# Reading an antibody interface on a P/Homo B domain-containing protein

## What does the binder cover?

The covered surface of the P/Homo B domain-containing protein from Shewanella colwelliana is a mix of strands and loops, rich in acidic and polar side chains, with a few exposed aromatic rings. The binder is an antibody Fv, a heavy and a light variable domain. Its structures and its binding effects alike are computed here; nothing has been measured in a laboratory.

Target sequence: MCNLTDIVWHDLPLDGISIKTDSLDLMISPYNESTKQYDELIFKLYSFASMALSLDAQLDISNLKDMEISSFEYSQNKNTLSGTIGILPGNAGFWSVSFKDAQWSIHAST

Starting antibody, heavy then light: VH: DVQLQESGPSLVKPSQTLSLTCSVTGDSVKAHNWSWIRKFPGNRLEYMGYVNYRGRAYYNPSLKSRISITRDTSKNQYYLDLNSVTTEDTATYYCANRALAYWGQGTLVTVSA VL: DIVLTQSPATLSVTPGNSVSLSCRASQSIYNLLHWYQQKSHESPRLLIKYASKSASGIPSRFRGRGRGTRFRLSINSVETEDFGMYFCQQSKQKIKTFGGGTKLEIK

Modelled complex:
């Protein structure tokens, strides 16, 4: 099981975002020093009390390129997680994800 | 433990290409995204661009047609090429990681005839 | 794109006194503002990340605050080793920008 503190969140490659009913999946690729390879992990946030996504006023999918997480500030309260994720989605733009009291998991993508 | 070291010429003639190397020790070049920054006379800093973990580079628009940043993971190095230099490119050039927490010592490059 | 304006350009202080340096952003950068110190003949040194978090090994006399467009770096009881240049830097964009710097010098 991967802990939040095991990941360097700034400048972290972000391969995709999946928005679903009551969940948000972030596909991340942190470098693993032990294996000398990039892991392929899914950071899932679910069962949250609230979540707000702030995107560009007009989303142009053709401008998405090599997305990265720029920052992740968070706090844990026992089994829940609250925080704000900053994302650089392409050549321009900035997205944020703010959430409160979420369940979370990080696991390998199949 | 991470150390970055710039190397290359200290003098380049106008219209030539400035080529610099950053040697990385204590970490793998594949582990981070890597930047070039320069400091002009008068203490103005300019972020030139970076190369990401997939080997793709992103450049300051002011330099886009002249700049190339590449890497060689087998040598654990990354590179700056700046074409068609002028005296206005005289600066101290730094390599650094993307987060700008680890910096090289800097190398002064003078562009003069 | 994002312009960072630092003031004052030069700040003269007697060691032992406290100072505050300003950085303003041309648009909101949330807390994505970082502070660097650069002494003569040295590389920039990260002092404060994300507006208010001390970098590793930074003395507690350095404190940052701010959010949005207005940021400050405070140095309590300035020591002789603190003289040099101070830069702010934003990370809201892939291509980062720096402020013009504040020179901290002995009065």
């Amino acid at each position: 099981m991967c802990n939040l503190t095991d990941i360097v969140w700034h400048d972290l490659p972000l391969d995709g975002i999946s928005i679903k009913t009551d969940s948000l999946d972030l596909m991340i690729s942190p470098y693993n020093e032990s294996t000398k390879q990039y892991d392929e992990l899914i950071f899932k946030l679910y069962s949250f009390a609230s979540m707000a996504l702030s995107l560009d006023a007009q989303l142009d999918i053709s401008n998405l390129k090599d997305m990265e997480i720029s920052s992740f500030e968070y706090s844990q309260n026992k089994n829940t997680l609250s925080g704000t994720i900053g994302i650089l989605p392409g050549n321009a733009g900035f997205w944020s994800v703010s959430f409160k009291d979420a369940q979370w998991s990080i696991h390998a993508s199949t | 433990d991470v150390q970055l070291q710039e190397s290359g010429p200290s003098l380049v003639k106008p219209s030539q290409t400035l080529s610099l190397t950053c040697s990385v020790t204590g970490d793998s070049v594949k582990a981070h995204n890597w930047s070039w920054i320069r400091k002009f006379p008068g203490n103005r800093l300019e972020y030139m661009g970076y190369v990401n973990y997939r080997g793709r580079a992103y450049y300051n628009p002011s330099l886009k047609s002249r700049i190339s940043i590449t890497r060689d993971t087998s040598k654990n190095q990354y590179y700056l090429d700046l074409n068609s230099v002028t005296t206005e490119d005289t600066a101290t050039y730094y390599c650094a990681n993307r987060a700008l927490a680890y910096w090289g010592q800097g190398t002064l490059v003078t562009v003069s005839a | 794109d994002i312009v960072l304006t630092q003031s004052p350009a030069t700040l003269s202080v007697t060691p032992g006194n406290s100072v505050s340096l300003s950085c303003r952003a041309s648009q909101s950068i949330y807390n994505l503002l970082h502070w660097y110190q650069q002494k003569s003949h040295e590389s920039p040194r990260l002092l404060i990340k994300y507006a208010s978090k001390s970098a590793s090994g930074i003395p507690s006399r350095f404190r940052g605050r701010g959010r949005g467009t207005r940021f400050r770096l405070s140095i309590n009881s300035v020591e002789t080793e603190d003289f040099g240049m101070y830069f702010c830097q934003q990370s809201k964009q892939k291509i980062k920008t720096f402020g013009g710097g504040t020179k901290l010098e002995i009065k």

Residues are numbered sequentially along each chain. The heavy chain lies over the target's H10, D11, P13 and D15 and over a loop carrying Y31, E33 and Y38. The light chain covers S70, S71, E73 and F94. Between them lie K65, D66 and E68, which both chains approach. Each candidate below is compared with the best design so far, which at first is the starting antibody.

## Heavy A31R with light K94M

What happens when heavy A31, in CDR-H1 against the target's Y31, becomes arginine, while light K94 becomes methionine? In CDR-L3, K94 hydrogen-bonds to the backbone of the target's K65, D66 and G90 and lies against E68, L88 and G90.

The candidate is predicted to weaken binding by a large margin, and the best design so far stays. R31 does gain a salt bridge with the target's E33, but M94 keeps only contacts with L88 and G90. Methionine cannot replace lysine's charge or hydrogen bonds, a likely part of the loss, though the pair is not separated here.

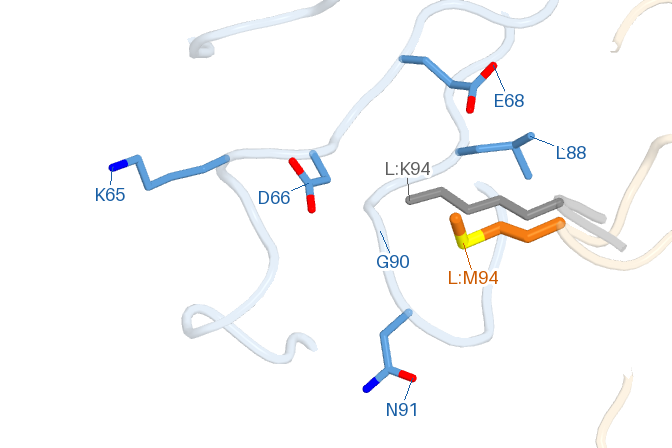
Light K94M beside the target's K65, D66, E68, L88, G90 and N91, with the old side chain gray, the new one orange and the target's residues blue. In every panel, a dashed line is a polar contact in that particular model; only those that persist from model to model count as bonds in the text.

## Heavy R54S with light L32V

Can the interface manage with a smaller side chain in each chain? Heavy R54, in CDR-H2, forms a salt bridge with the target's D15; light L32, in CDR-L1, rests on F94.

This one comes out behind in the prediction, so neither substitution is kept. V32 still touches F94, whereas S54 has only a faint contact with D66. The missing charge pair with D15 probably matters, but the two changes were made together.

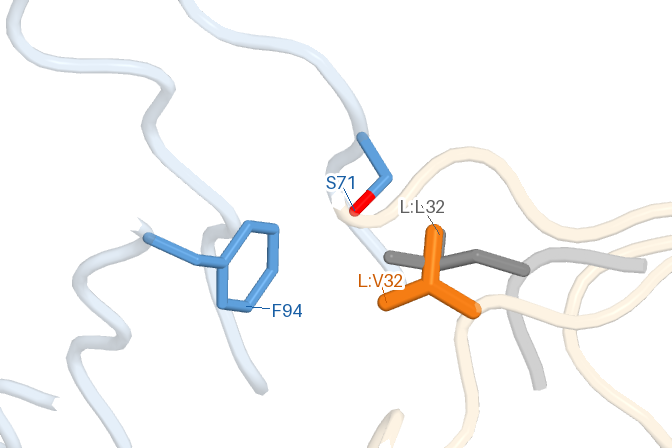
Light L32V beside the target's S71 and F94.

## Light K94S

What if light K94 alone changes, to serine? The lysine still has its backbone hydrogen bonds to the target's K65, D66 and G90, and its contacts with E68, L88 and G90.

The modelled interaction gets weaker, and K94 remains. S94 only grazes L88 and N91, and heavy Y50 also loses its hydrogen bond to E68. Serine is probably too short, and it has no charge to offer this acidic area.

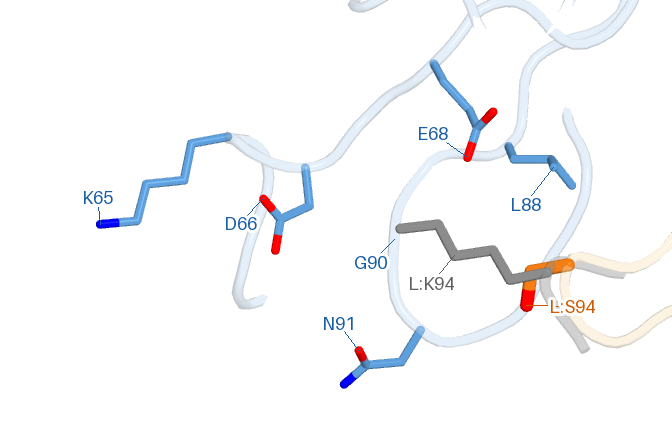
Light K94S beside the target's K65, D66, E68, L88, G90 and N91.

## Heavy S28D with heavy N33S

Does CDR-H1 gain from an acid at one position and a shorter side chain at another? Heavy S28 sits against the target's Y31, and heavy N33 hydrogen-bonds to the backbone of D11.

Predicted binding hardly moves, and the best design so far is unchanged. D28 now hydrogen-bonds to Y31, while S33 has no lasting contact. One gain and one loss may offset each other, though the pair cannot show this directly.

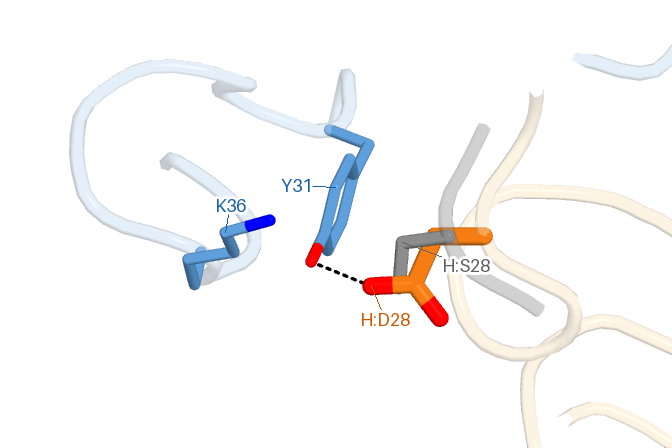
Heavy S28D beside the target's Y31 and K36.

## Heavy Y58R with light K92R

Would two arginines make more of the target's acids? Heavy Y58, in CDR-H2, touches K65 and D66 and hydrogen-bonds to D66; light K92, in CDR-L3, lies on F94.

The prediction puts this candidate level with the best design so far, which stays. R58 forms a salt bridge with D66, and R92 forms one with D56 while keeping F94. Elsewhere, heavy Y50 loses its hydrogen bond to E68, so the new charge pairs may be paid for by contacts lost nearby.

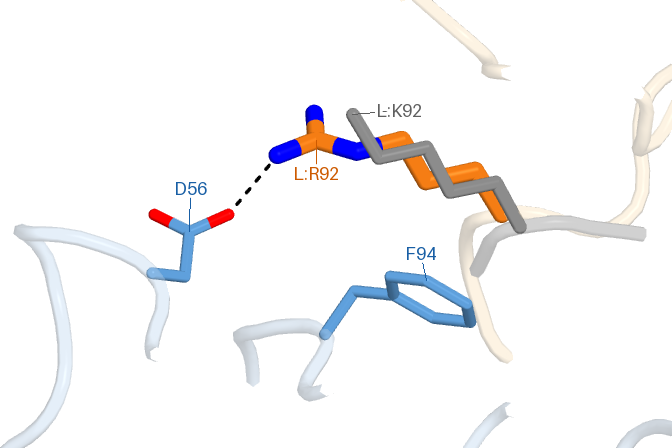
Light K92R beside the target's D56 and F94.

## Heavy Y50N

How much depends on heavy Y50, the CDR-H2 residue that hydrogen-bonds to the target's E68? Here it becomes asparagine, alone.

Again there is no real change in predicted binding, and Y50 is retained. N50 makes no steady contact. Heavy H32 now reaches V8 and D11, while heavy Y53 loses touch with Y38. Such rearrangement might compensate for the missing hydrogen bond.

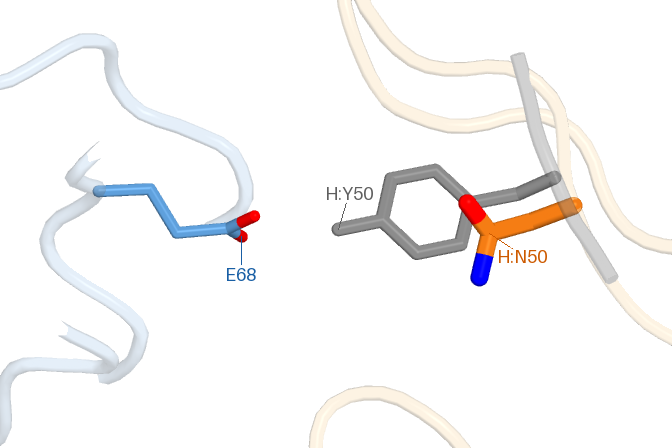
Heavy Y50N beside the target's E68.

## Heavy S28M with light K94Y

Could larger side chains serve at these two positions? Heavy S28 touches the target's Y31, and light K94 holds its backbone hydrogen bonds to K65, D66 and G90 and its contacts with E68, L88 and G90.

The pair is predicted to diminish binding greatly, and it is dropped. The model does not settle on a reliable placement for either new residue, so contacts cannot explain the result. Tyrosine does lack lysine's positive charge, which is one plausible factor.

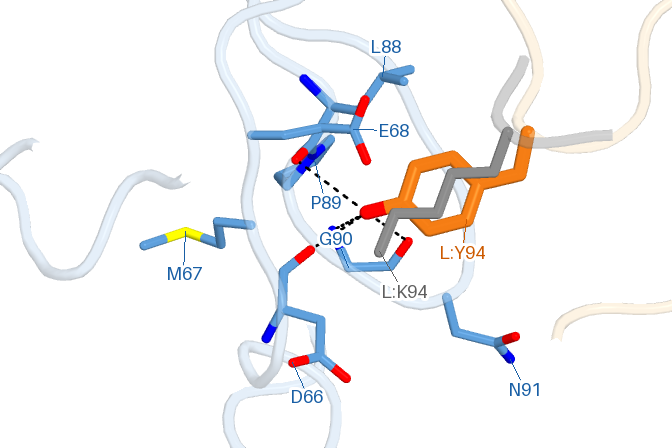
Light K94Y beside the target's D66, M67, E68, L88, P89, G90 and N91.

## Heavy K30E, R54E and R56T

What if three basic residues of the heavy chain give up their charge, two of them becoming acids? K30, in CDR-H1, touches the target's Y31 and makes a backbone hydrogen bond to Y38. In CDR-H2, R54 pairs with D15 and R56 with D66, both through salt bridges.

The candidate falls far behind in the prediction, and all three originals stay. E30 keeps the backbone hydrogen bond, but E54 and T56 have no steady contact. Losing two salt bridges on an acidic surface is the likely reason, although the trio does not show each share.

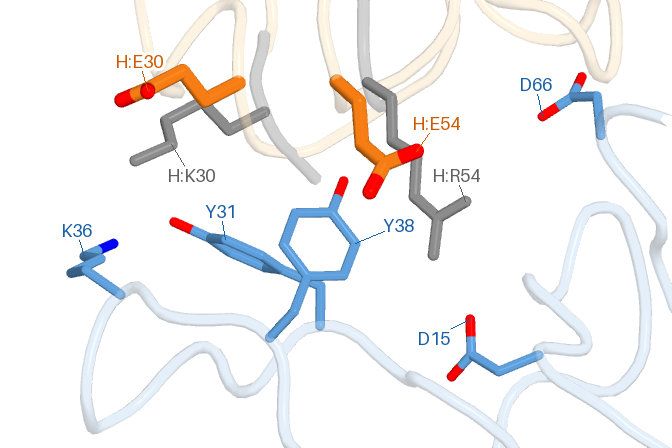
Heavy K30E and R54E beside the target's D15, Y31, K36, Y38 and D66.

## Heavy S28D with light L32I

Does aspartate at heavy 28 fare differently when paired with isoleucine at light 32? S28 touches the target's Y31, and L32 rests on F94.

This time the modelled interaction gets stronger, and both substitutions are carried forward. D28 only brushes Y31, and I32 stays on F94. Heavy A31 gains a backbone hydrogen bond to Y38, and light R67 gains a salt bridge with E73, while light N31 loses its hydrogen bond to E73. The direct contacts explain little, and the credit cannot be divided.

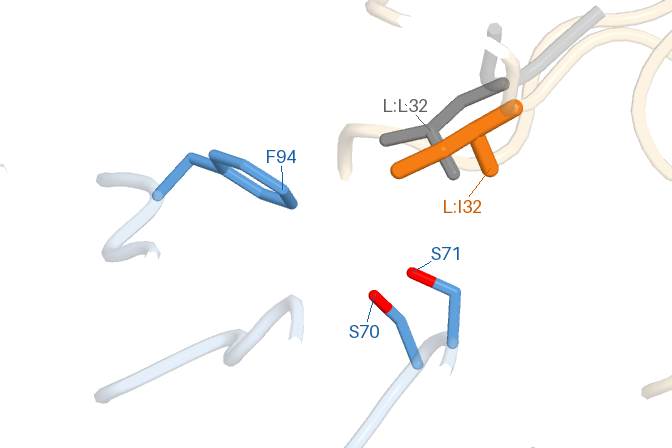
Light L32I beside the target's S70, S71 and F94.

## Heavy A31V, N52H and Y53I

Can three neighbouring heavy-chain positions change at once? A31 touches the target's Y31 and makes a backbone hydrogen bond to Y38, N52 hydrogen-bonds to D66, and Y53, in CDR-H2, lies against P13 and Y38.

Predicted binding drops sharply, and none of the three is kept. V31 now touches both Y31 and Y38, H52 touches D66 without the hydrogen bond, and I53 holds Y38 but not P13. The loss may come from giving up tyrosine's ring or asparagine's hydrogen bond; this candidate cannot say which.

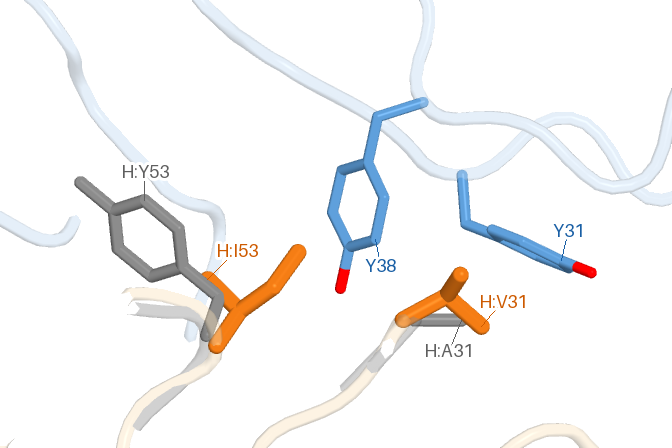
Heavy A31V and Y53I beside the target's Y31 and Y38, with the old binder laid onto the new pose.

## Heavy K30F

What does a ring do at heavy 30? In the best design so far, K30 contributes a backbone hydrogen bond to the target's Y38, and its side chain has no listed contact.

The substitution is predicted to boost binding, so F30 is carried forward. The backbone hydrogen bond remains, and the side chain now lies against both Y31 and Y38. An aromatic, nonpolar residue probably suits this pair of tyrosines better than a charged one.

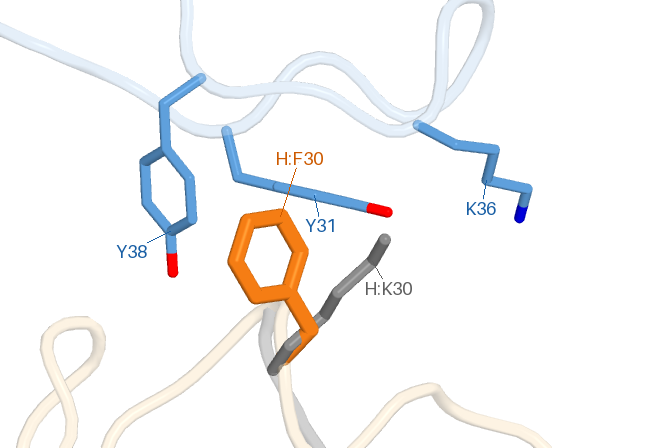
Heavy K30F beside the target's Y31, K36 and Y38.

## Heavy Y53I

And if heavy Y53 becomes isoleucine on its own? The tyrosine touches the target's P13 and Y38.

The candidate comes out far behind in the prediction, and Y53 stays. Yet I53 still touches P13 and Y38, so the contact list does not account for the size of the drop. The lost aromatic ring is a possible reason. With no other substitution present, the result does show that this exchange is costly in the model.

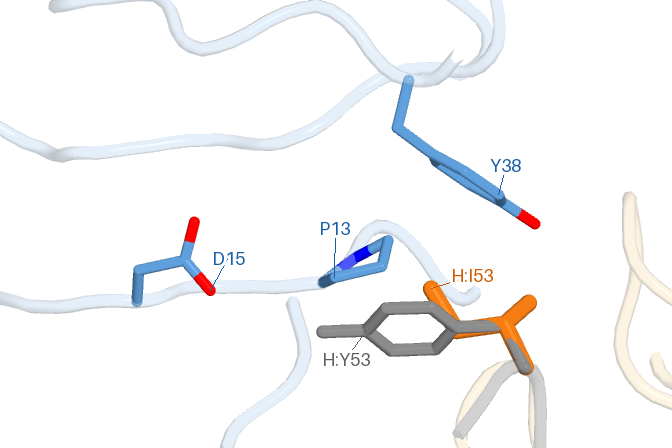
Heavy Y53I beside the target's P13, D15 and Y38.

## Heavy D28N, F30V and Y50L

What follows from removing a charge, a ring and a hydrogen bond together? D28 lightly meets the target's Y31 and K36, F30 covers Y31 and Y38 and keeps its backbone hydrogen bond to Y38, and Y50 hydrogen-bonds to E68.

Together they are predicted to weaken binding severely, and the best design so far holds. N28 touches Y31 only lightly, V30 has just a slight contact with Y38, and L50 has none that lasts. Valine's smaller, non-aromatic side chain may cover the tyrosines poorly, but the three effects are not separated.

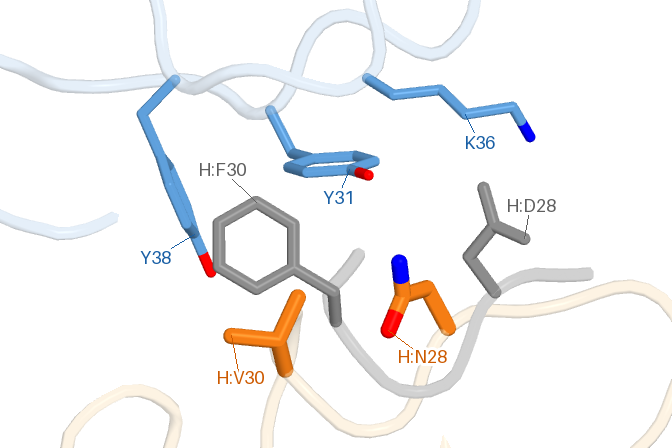
Heavy F30V and D28N beside the target's Y31, K36 and Y38.

## Heavy A99N with light I32E and Y50N

Can more polar side chains help at three places? Heavy A99, in CDR-H3, has slight contact with the target's H10 and D11. Light I32 lies against S71 and F94, and light Y50, in CDR-L2, hydrogen-bonds to the backbone of S70 and touches S71.

The trio comes out ahead in the prediction, and all three are carried forward. N99 hydrogen-bonds to H10 and makes a backbone hydrogen bond to D11; E32 hydrogen-bonds to S70 and S71 and keeps F94. N50 has only weak contact with S71 and E73. The new polar contacts probably outweigh that loss, though no single substitution can claim the gain.

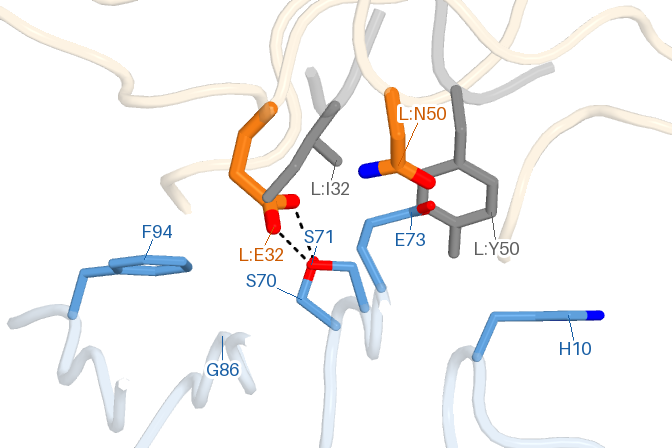
Light I32E and Y50N beside the target's H10, S70, S71, E73, G86 and F94.

## Heavy Y53D

Does heavy 53 accept an acid? Y53 still lies against the target's P13 and Y38.

Aspartate is predicted to weaken binding, and tyrosine is retained. D53 remains in contact with P13 and Y38, and light K92 even gains a salt bridge with D56. Aspartate is smaller, charged and without a ring, which may suit these neighbours less well.

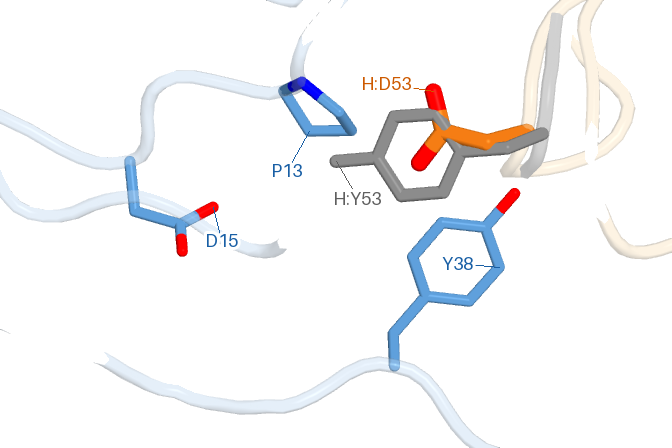
Heavy Y53D beside the target's P13, D15 and Y38.

## Heavy R56P

What is heavy R56 worth by itself? It forms a salt bridge with the target's D66, although it also sits near the like-charged K65.

With proline there, the modelled interaction gets weaker, and R56 stays. P56 has only marginal contact with D66, and heavy N52 loses its hydrogen bond to the same residue. An uncharged side chain cannot replace the salt bridge, the likeliest cause.

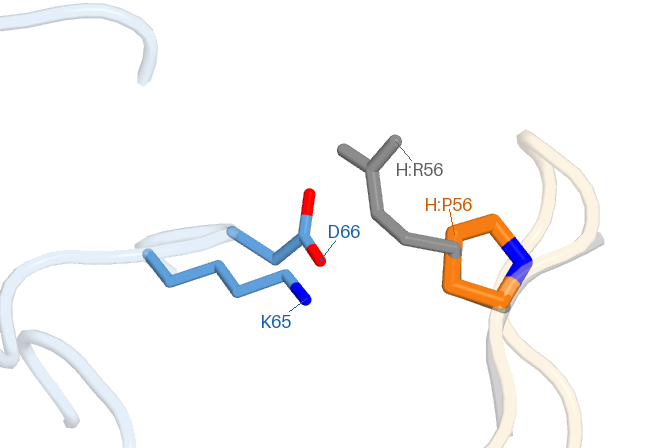
Heavy R56P beside the target's K65 and D66.

## Light N31Y

Can a ring at light 31, in CDR-L1, find more to hold? N31 has only slight contact with the target's S71 and E73.

The prediction shows no meaningful difference, and N31 stays. Y31 finds no steady contact of its own, although light K53 now touches E73. Since the old residue contributed little, there was probably little to lose.

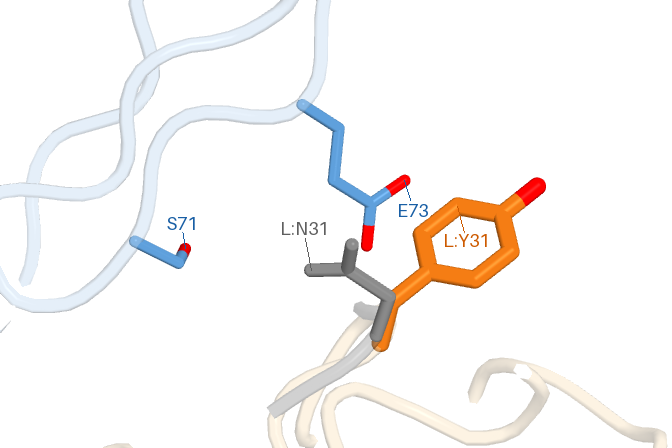
Light N31Y beside the target's S71 and E73.

## Which design leads?

The overall best is the antibody carrying heavy S28D, K30F and A99N with light L32E and Y50N. It is predicted to bind far more strongly than the starting antibody.

Best design, heavy then light: VH: DVQLQESGPSLVKPSQTLSLTCSVTGDDVFAHNWSWIRKFPGNRLEYMGYVNYRGRAYYNPSLKSRISITRDTSKNQYYLDLNSVTTEDTATYYCANRNLAYWGQGTLVTVSA VL: DIVLTQSPATLSVTPGNSVSLSCRASQSIYNELHWYQQKSHESPRLLIKNASKSASGIPSRFRGRGRGTRFRLSINSVETEDFGMYFCQQSKQKIKTFGGGTKLEIK

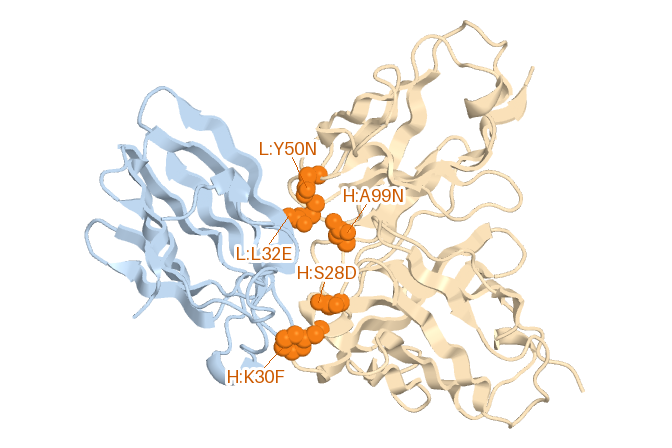
The whole final complex, with the target pale blue, the binder pale orange and the side chains that differ from the start shown as orange spheres.

## What does this target want from a binder?

The predictions favor positive charge over the target's acids. Light K94 is the clearest case: serine alone is predicted to weaken binding, and methionine and tyrosine also fall behind in paired candidates. Heavy R56, facing D66, loses predicted binding when replaced by proline alone. Heavy R54, facing D15, looks similar, but its replacements were only tried in company.

They also favor aromatic rings beside the target's tyrosines. Heavy 53 is best left as tyrosine, since isoleucine and aspartate each fall behind alone despite keeping its listed contacts. Heavy 30 favors phenylalanine, while glutamate and valine there appear only in losing groups.

Polar side chains look promising at heavy 99, near H10, and at light 32, near S70 and S71, where glutamate also keeps F94. Those gains arrived together, so their shares remain open. Aspartate at heavy 28 pairs with K36 in the best design's model, but its separate value is equally unsettled. Heavy 50 accepts asparagine and light 31 accepts tyrosine with little predicted change, so they seem less critical.

What to avoid, then, is stripping the basic residues that face D15, D66 and E68, or trading the ring at heavy 53 for a smaller side chain.